Designing a minibinder for a bacterial Rrf2 family transcriptional regulator

The target is a bacterial Rrf2 family transcriptional regulator, possibly a single domain of it.

Target sequence: MLLSTKITYSVRSLAYIANYVSGQRPIPLSEIAEVEGISLHYLEQLFNKLRRGGIVNSVRGPKGGFLLARPATAISIDDIIQVLGIEVFSNLAEGDGTEAPSDRSCIHGTGRMWVEFRDYIRTYLGHRTLQEIIDDCHQKAGDAAVSSGSHVA

Starting binder sequence: MSLEELIELAKSPNLTKDEREEVKDEMMDYFMEKLEERKEEGGDPEDLQRYMKEIEELYREYDNGKTDDEALAELAERYEEIMERLLQ

Every structure and binding effect described here is a computed prediction, and none has been measured in a laboratory.

Q: Before I order the starting binder with methionine 28 to tyrosine and glutamate 56 to leucine, do these mutations hurt binding?

A: Yes, predicted binding suffers badly. Met28 originally rests against the target's His41, Tyr42 and Gln45, while Glu56 hydrogen-bonds to the target's Ser39 and Leu40 backbone. The variant has no reliable bound arrangement. A rigid ring may fit poorly at 28, and leucine's side chain cannot hydrogen-bond, but either could be responsible. The starting design remains the reference, the best so far.

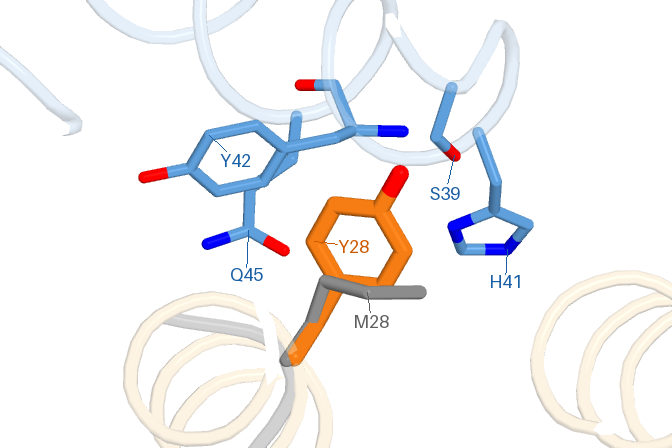
Methionine 28 to tyrosine, overlaid on the earlier pose, with the old side chain gray, the new one orange and the target's Ser39, His41, Tyr42 and Gln45 blue. Throughout, dashed lines are the polar contacts of just the one model drawn; the text follows the consensus of the predictions, so the two can differ.

Q: Is there any binding penalty from aspartate 25 to glutamate, lysine 39 to arginine and glutamate 56 to aspartate?

A: None; the prediction is a bonus. The longer Glu25 keeps its contact with the target's Gln45 and reaches a salt bridge with the target's Lys49. The shorter Asp56 retains the old hydrogen bonds and adds the target's His41, side chain and backbone. Arg39 only grazes the target's Tyr9. Elsewhere, the binder's Met52 gains contact with the target's Gly37 and Ile38, while its Asp29 loses a hydrogen bond to the target's Tyr42. The credit cannot be divided, and all three mutations enter the reference.

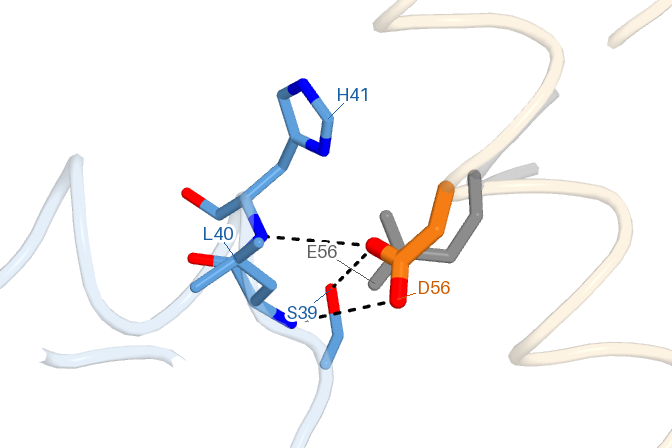
Glutamate 56 to aspartate beside the target's Ser39, Leu40 and His41.

Q: Is binding lost with methionine 28 to glutamine, glutamate 33 to arginine and tyrosine 59 to isoleucine?

A: Yes, predicted binding declines sharply. In the reference, Met28 and Tyr59 both lie against the target's His41, and Glu33 only brushes its Thr5. No convincing complex emerges for the variant. Making 28 polar while removing the ring at 59 may leave that histidine poorly supported, though the trial isolates neither change.

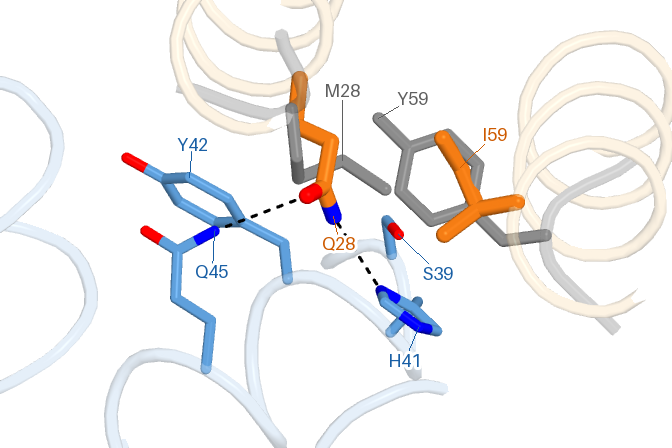
Methionine 28 to glutamine and tyrosine 59 to isoleucine near the target's His41, Tyr42 and Gln45.

Q: How would you characterise the impact of methionine 32 to asparagine on the bound state?

A: The modelled bound state is destabilised. Asn32 still touches the target's Tyr9 and Tyr42, but a short polar amide probably covers these rings less well than methionine. Despite some new contacts nearby, the binder's Met52 loses the target's Gly37, and its Asp56 loses a hydrogen bond to the target's His41. Met32 stays.

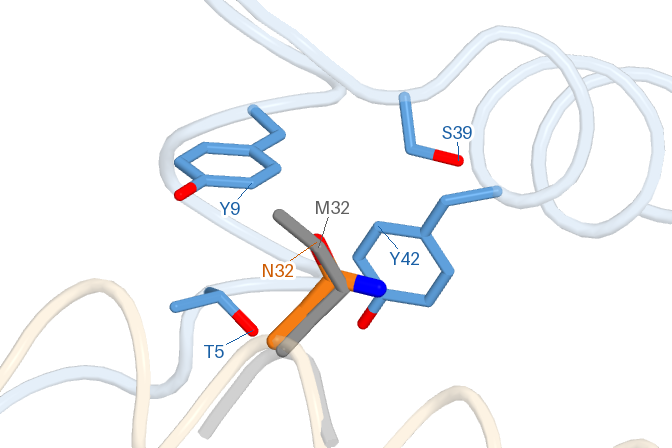
Methionine 32 to asparagine with the target's Tyr9 and Tyr42.

Q: Should aspartate 29 to methionine, glutamate 36 to histidine and glutamate 40 to leucine, taken together, count as a gain-of-binding variant?

A: No, it is predicted to lose binding heavily. In the reference, Asp29 pairs with the target's Lys6 and hydrogen-bonds to its Gln45, Glu36 hydrogen-bonds to its Tyr9, and Glu40 skims its Met1. The variant cannot be placed with confidence. With three acidic groups removed together, the cause remains open.

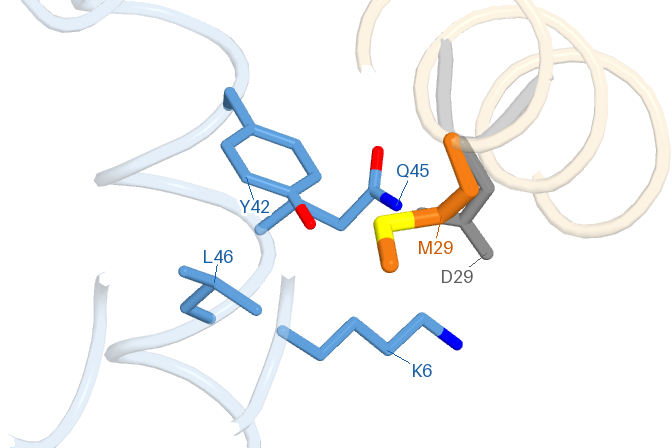
Aspartate 29 to methionine, overlaid on the earlier pose, near the target's Lys6, Tyr42 and Gln45.

Q: Before I order methionine 28 to tyrosine with arginine 60 to glutamine, does that pair hurt binding?

A: Yes, expected binding suffers severely. Again no dependable complex forms. Arg60 has only a marginal contact with the target's His41, whereas Met28 nestles among its His41, Tyr42 and Gln45. Suspicion therefore falls on Tyr28, although it is never tested alone.

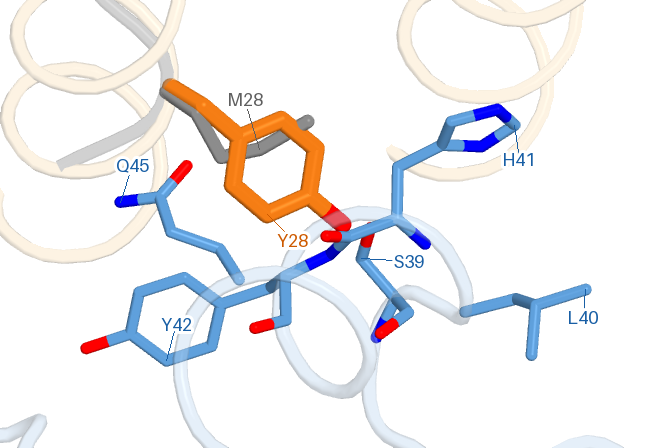
Methionine 28 to tyrosine, overlaid on the earlier pose, among the target's His41, Tyr42 and Gln45.

Q: Any binding penalty from glutamate 40 to aspartate with aspartate 56 to asparagine?

A: Yes, a large predicted penalty. The model finds no trustworthy way to dock the variant. Glu40 is peripheral, but Asp56 accepts hydrogen bonds from the target's Ser39 and the backbone of its Leu40 and His41. Asparagine replaces an accepting oxygen with a donor and removes the charge, making it the likelier culprit.

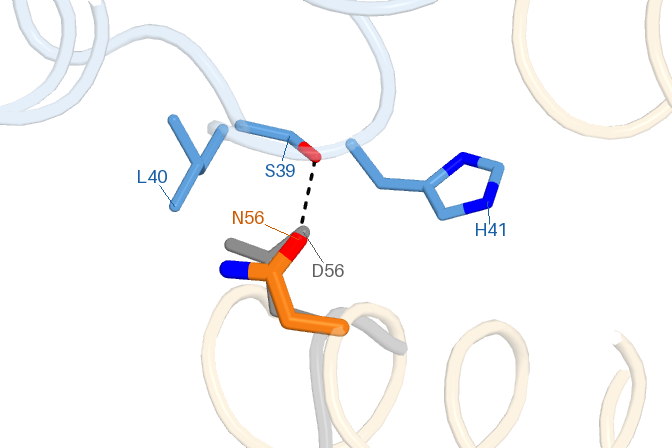
Aspartate 56 to asparagine beside the target's Ser39, Leu40 and His41.

Q: Is binding lost with methionine 28 to glutamine, glutamate 36 to leucine and aspartate 56 to serine?

A: Yes, computed binding falls steeply. No credible bound structure remains. Glutamine makes the contact with the target's Tyr42 more polar, leucine cannot hydrogen-bond to its Tyr9, and serine is probably too short to span its Ser39 to His41 stretch. Any of these could contribute.

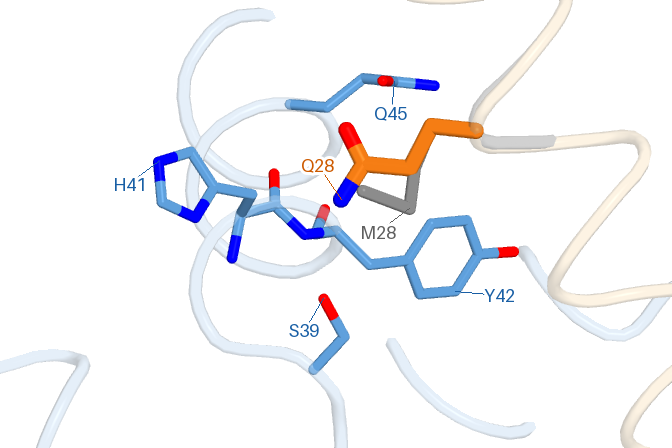
Methionine 28 to glutamine, overlaid on the earlier pose, by the target's His41, Tyr42 and Gln45.

Q: How do glutamate 25 to glutamine and glutamate 33 to leucine affect the bound state?

A: It is predicted to be destabilised. Gln25 trades the salt bridge with the target's Lys49 for a neutral hydrogen bond and loses a backbone hydrogen bond to its Gln45. Leu33, like the glutamate, scarcely reaches the target's Thr5. The lost charge at 25 is a plausible cause, though not an isolated one.

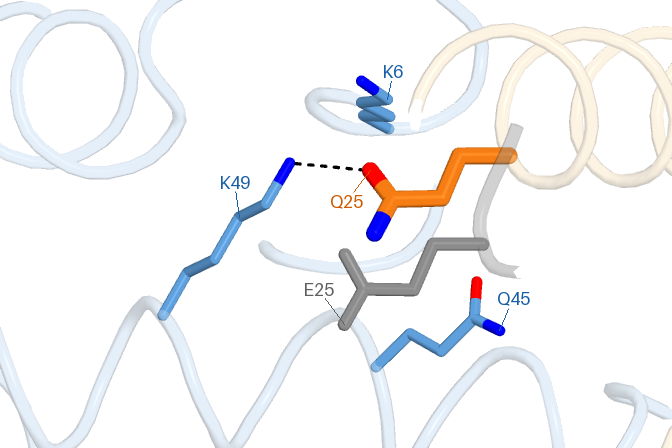
Glutamate 25 to glutamine with the target's Gln45 and Lys49.

Q: Should the binder's glutamine 49 to lysine be considered a gain-of-binding variant?

A: Yes, it gains predicted binding. Neither side chain at this position in the binder's third helix makes lasting contact with the target, so the contacts do not explain the gain. Lys49 joins the reference.

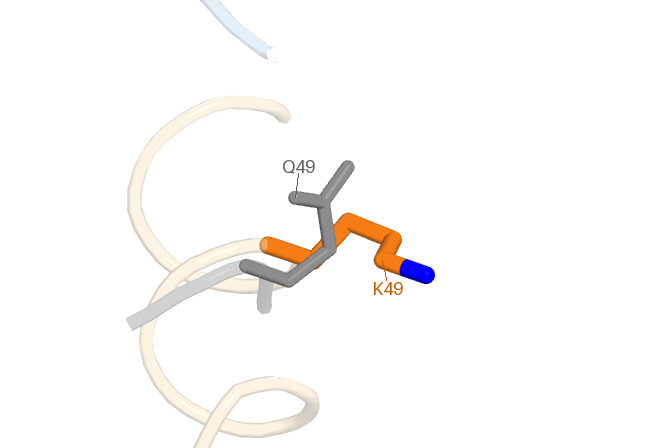
Glutamine 49 to lysine on the binder, with no target residue close enough to be drawn.

Q: Before I put arginine 39 to methionine on the order sheet, does it hurt binding?

A: Yes, modelled binding suffers. In the current reference, Arg39 hydrogen-bonds to the target's Tyr9, while Met39 makes no persistent contact. Methionine is long but lacks arginine's donor groups, which probably accounts for the loss. Arg39 stays.

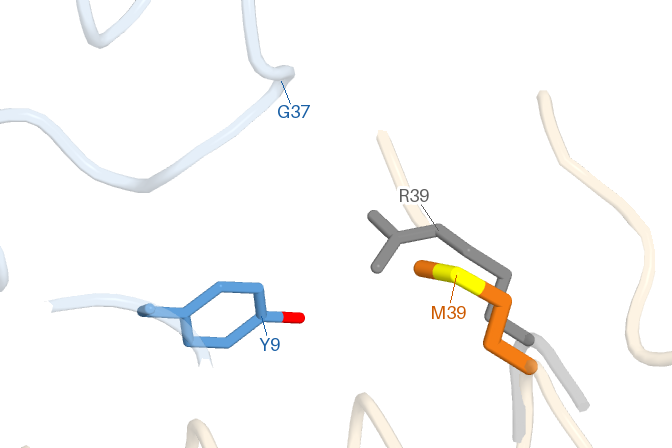
Arginine 39 to methionine near the target's Tyr9 and Gly37.

Q: Any binding penalty from glutamate 36 to tyrosine with aspartate 56 to leucine?

A: Yes, a heavy one is predicted. The variant settles into no reliable pose. Tyr36 puts a bulky ring where glutamate hydrogen-bonds to the target's Tyr9, and Leu56 offers only hydrocarbon to the target's Ser39 and neighbouring backbone. Earlier replacements of Asp56 point toward the leucine, without clearing the tyrosine.

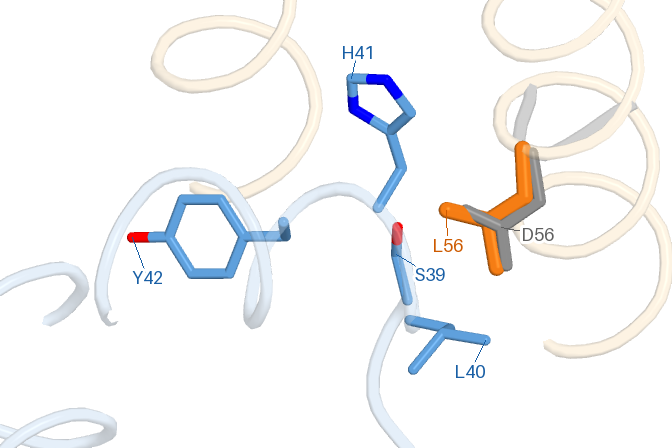
Aspartate 56 to leucine, overlaid on the earlier pose, by the target's Ser39, Leu40 and His41.

Q: Is binding lost with aspartate 56 to glutamate alone?

A: Yes, predicted binding declines drastically. The charge is unchanged, yet no confident complex results. The extra carbon may misplace the carboxylate against the target's Ser39, Leu40 and His41. Glutamate does make hydrogen bonds here in the starting design, so the preferred length apparently depends on the rest of the binder.

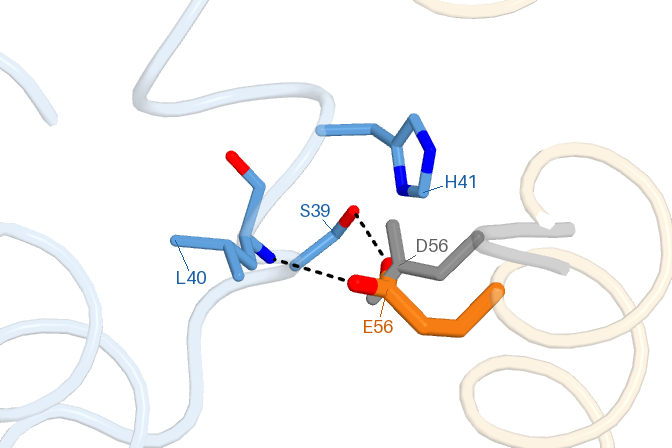
Aspartate 56 to glutamate beside the target's Ser39, Leu40 and His41.

Q: How would you characterise the impact of glutamate 36 to histidine with arginine 60 to aspartate?

A: The computed bound state is stabilised. His36 keeps the packing and hydrogen bond with the target's Tyr9, and its ring also meets the target's Thr5. Asp60 touches and hydrogen-bonds to the target's His41, which arginine hardly reached, and the binder's Asp56 fits more snugly against the target's Leu40 and His41. Either mutation may contribute, and both enter the reference. His36 also appears in an earlier, unfavorable trial, so a poor combination need not condemn each member.

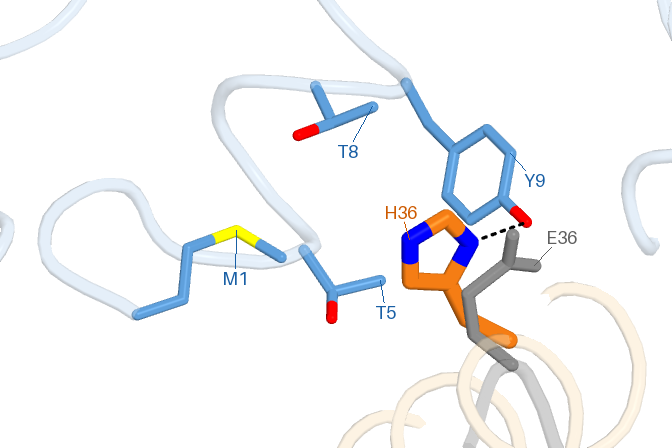
Glutamate 36 to histidine near the target's Thr5 and Tyr9.

Q: Should aspartate 29 to asparagine be considered a gain-of-binding variant?

A: No, predicted binding is about the same. Asn29 keeps the hydrogen bond to the target's Gln45 but loses the contact and salt bridge with its Lys6. That charge pair seems to add little, perhaps because water competes for it. The reference keeps Asp29.

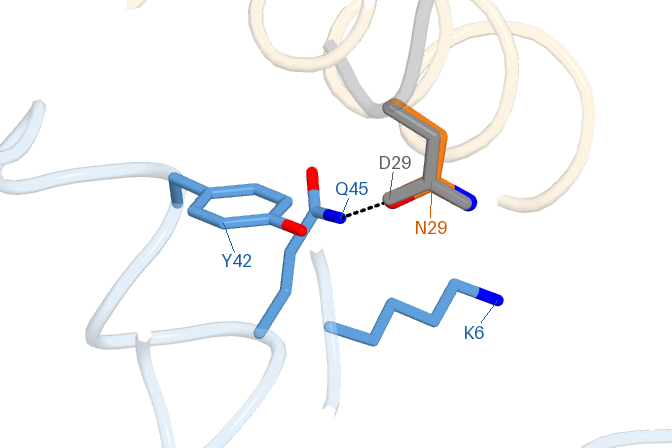
Aspartate 29 to asparagine with the target's Lys6 and Gln45.

Q: Before I order methionine 32 to isoleucine, arginine 39 to phenylalanine and aspartate 63 to leucine, do they hurt binding?

A: Yes, binding is expected to suffer. Branched Ile32 keeps the target's Tyr42 and gains its Thr5, but gives up its Tyr9, Ile38 and Ser39. Phe39 loses arginine's hydrogen bonds to the target's Tyr9 and Gly37 backbone. Leu63 gains packing against the target's His41, apparently too little to compensate.

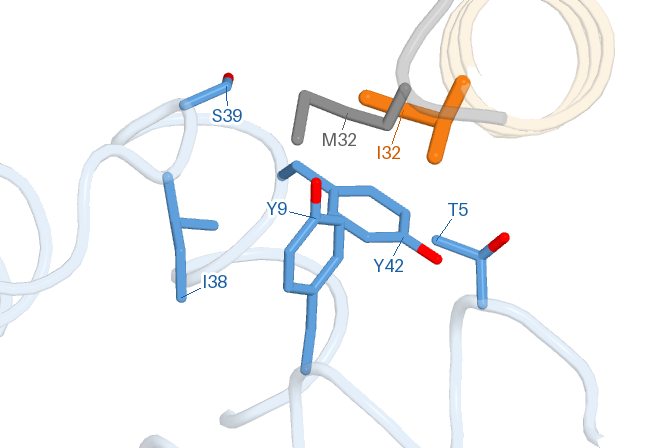
Methionine 32 to isoleucine among the target's Thr5, Tyr9, Ile38, Ser39 and Tyr42.

Q: Any binding penalty from histidine 36 to asparagine?

A: Yes, a predicted penalty. Asn36 preserves the hydrogen bond to the target's Tyr9 but no longer packs against Tyr9 or the target's Thr5. This suggests that histidine's ring matters as well as its hydrogen bonding. His36 stays.

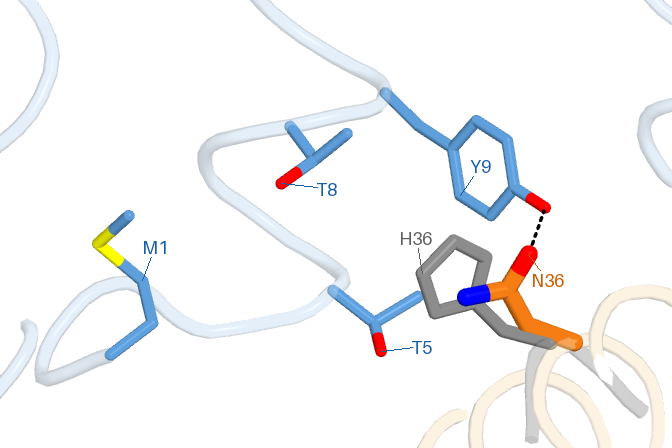
Histidine 36 to asparagine near the target's Thr5 and Tyr9.

Q: Which design comes out best overall?

A: The last reference, whose modelled interface is confident and whose predicted binding is far better than the starting binder's. It carries aspartate 25 to glutamate, glutamate 36 to histidine, lysine 39 to arginine, glutamine 49 to lysine, glutamate 56 to aspartate and arginine 60 to aspartate.

Final binder sequence: MSLEELIELAKSPNLTKDEREEVKEEMMDYFMEKLHERREEGGDPEDLKRYMKEIDELYDEYDNGKTDDEALAELAERYEEIMERLLQ

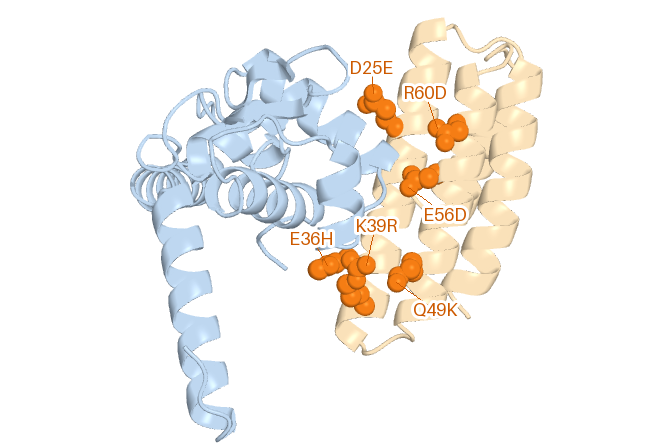
The whole final complex, with the target pale blue, the binder pale orange and the side chains that differ from the start as orange spheres.

Q: What does this target want from a binder?

A: The predictions favor a short acidic side chain at binder position 56, facing the target's Ser39 and the backbone of its Leu40 and His41, with Tyr59 and Asp60 also meeting that histidine. They favor flexible, nonpolar methionines at 28 and 32 around the target's Tyr42, with Met52 against its Gly37 and Ile38. The target's Tyr9 suits a ring that can hydrogen-bond at binder position 36 and a long donor, arginine, at 39. Binder Glu25 supplies a charge partner for the target's Lys49, while position 29 accepts aspartate or asparagine. Lysine is favored at binder position 49 for reasons that remain unclear.

The predictions argue against lengthening Asp56, shrinking His36 to asparagine, making position 32 small and polar, or making 39 hydrophobic. Neutralising Asp56 or Glu25 and replacing Met28 also look unfavorable, though those changes are only tested alongside other mutations.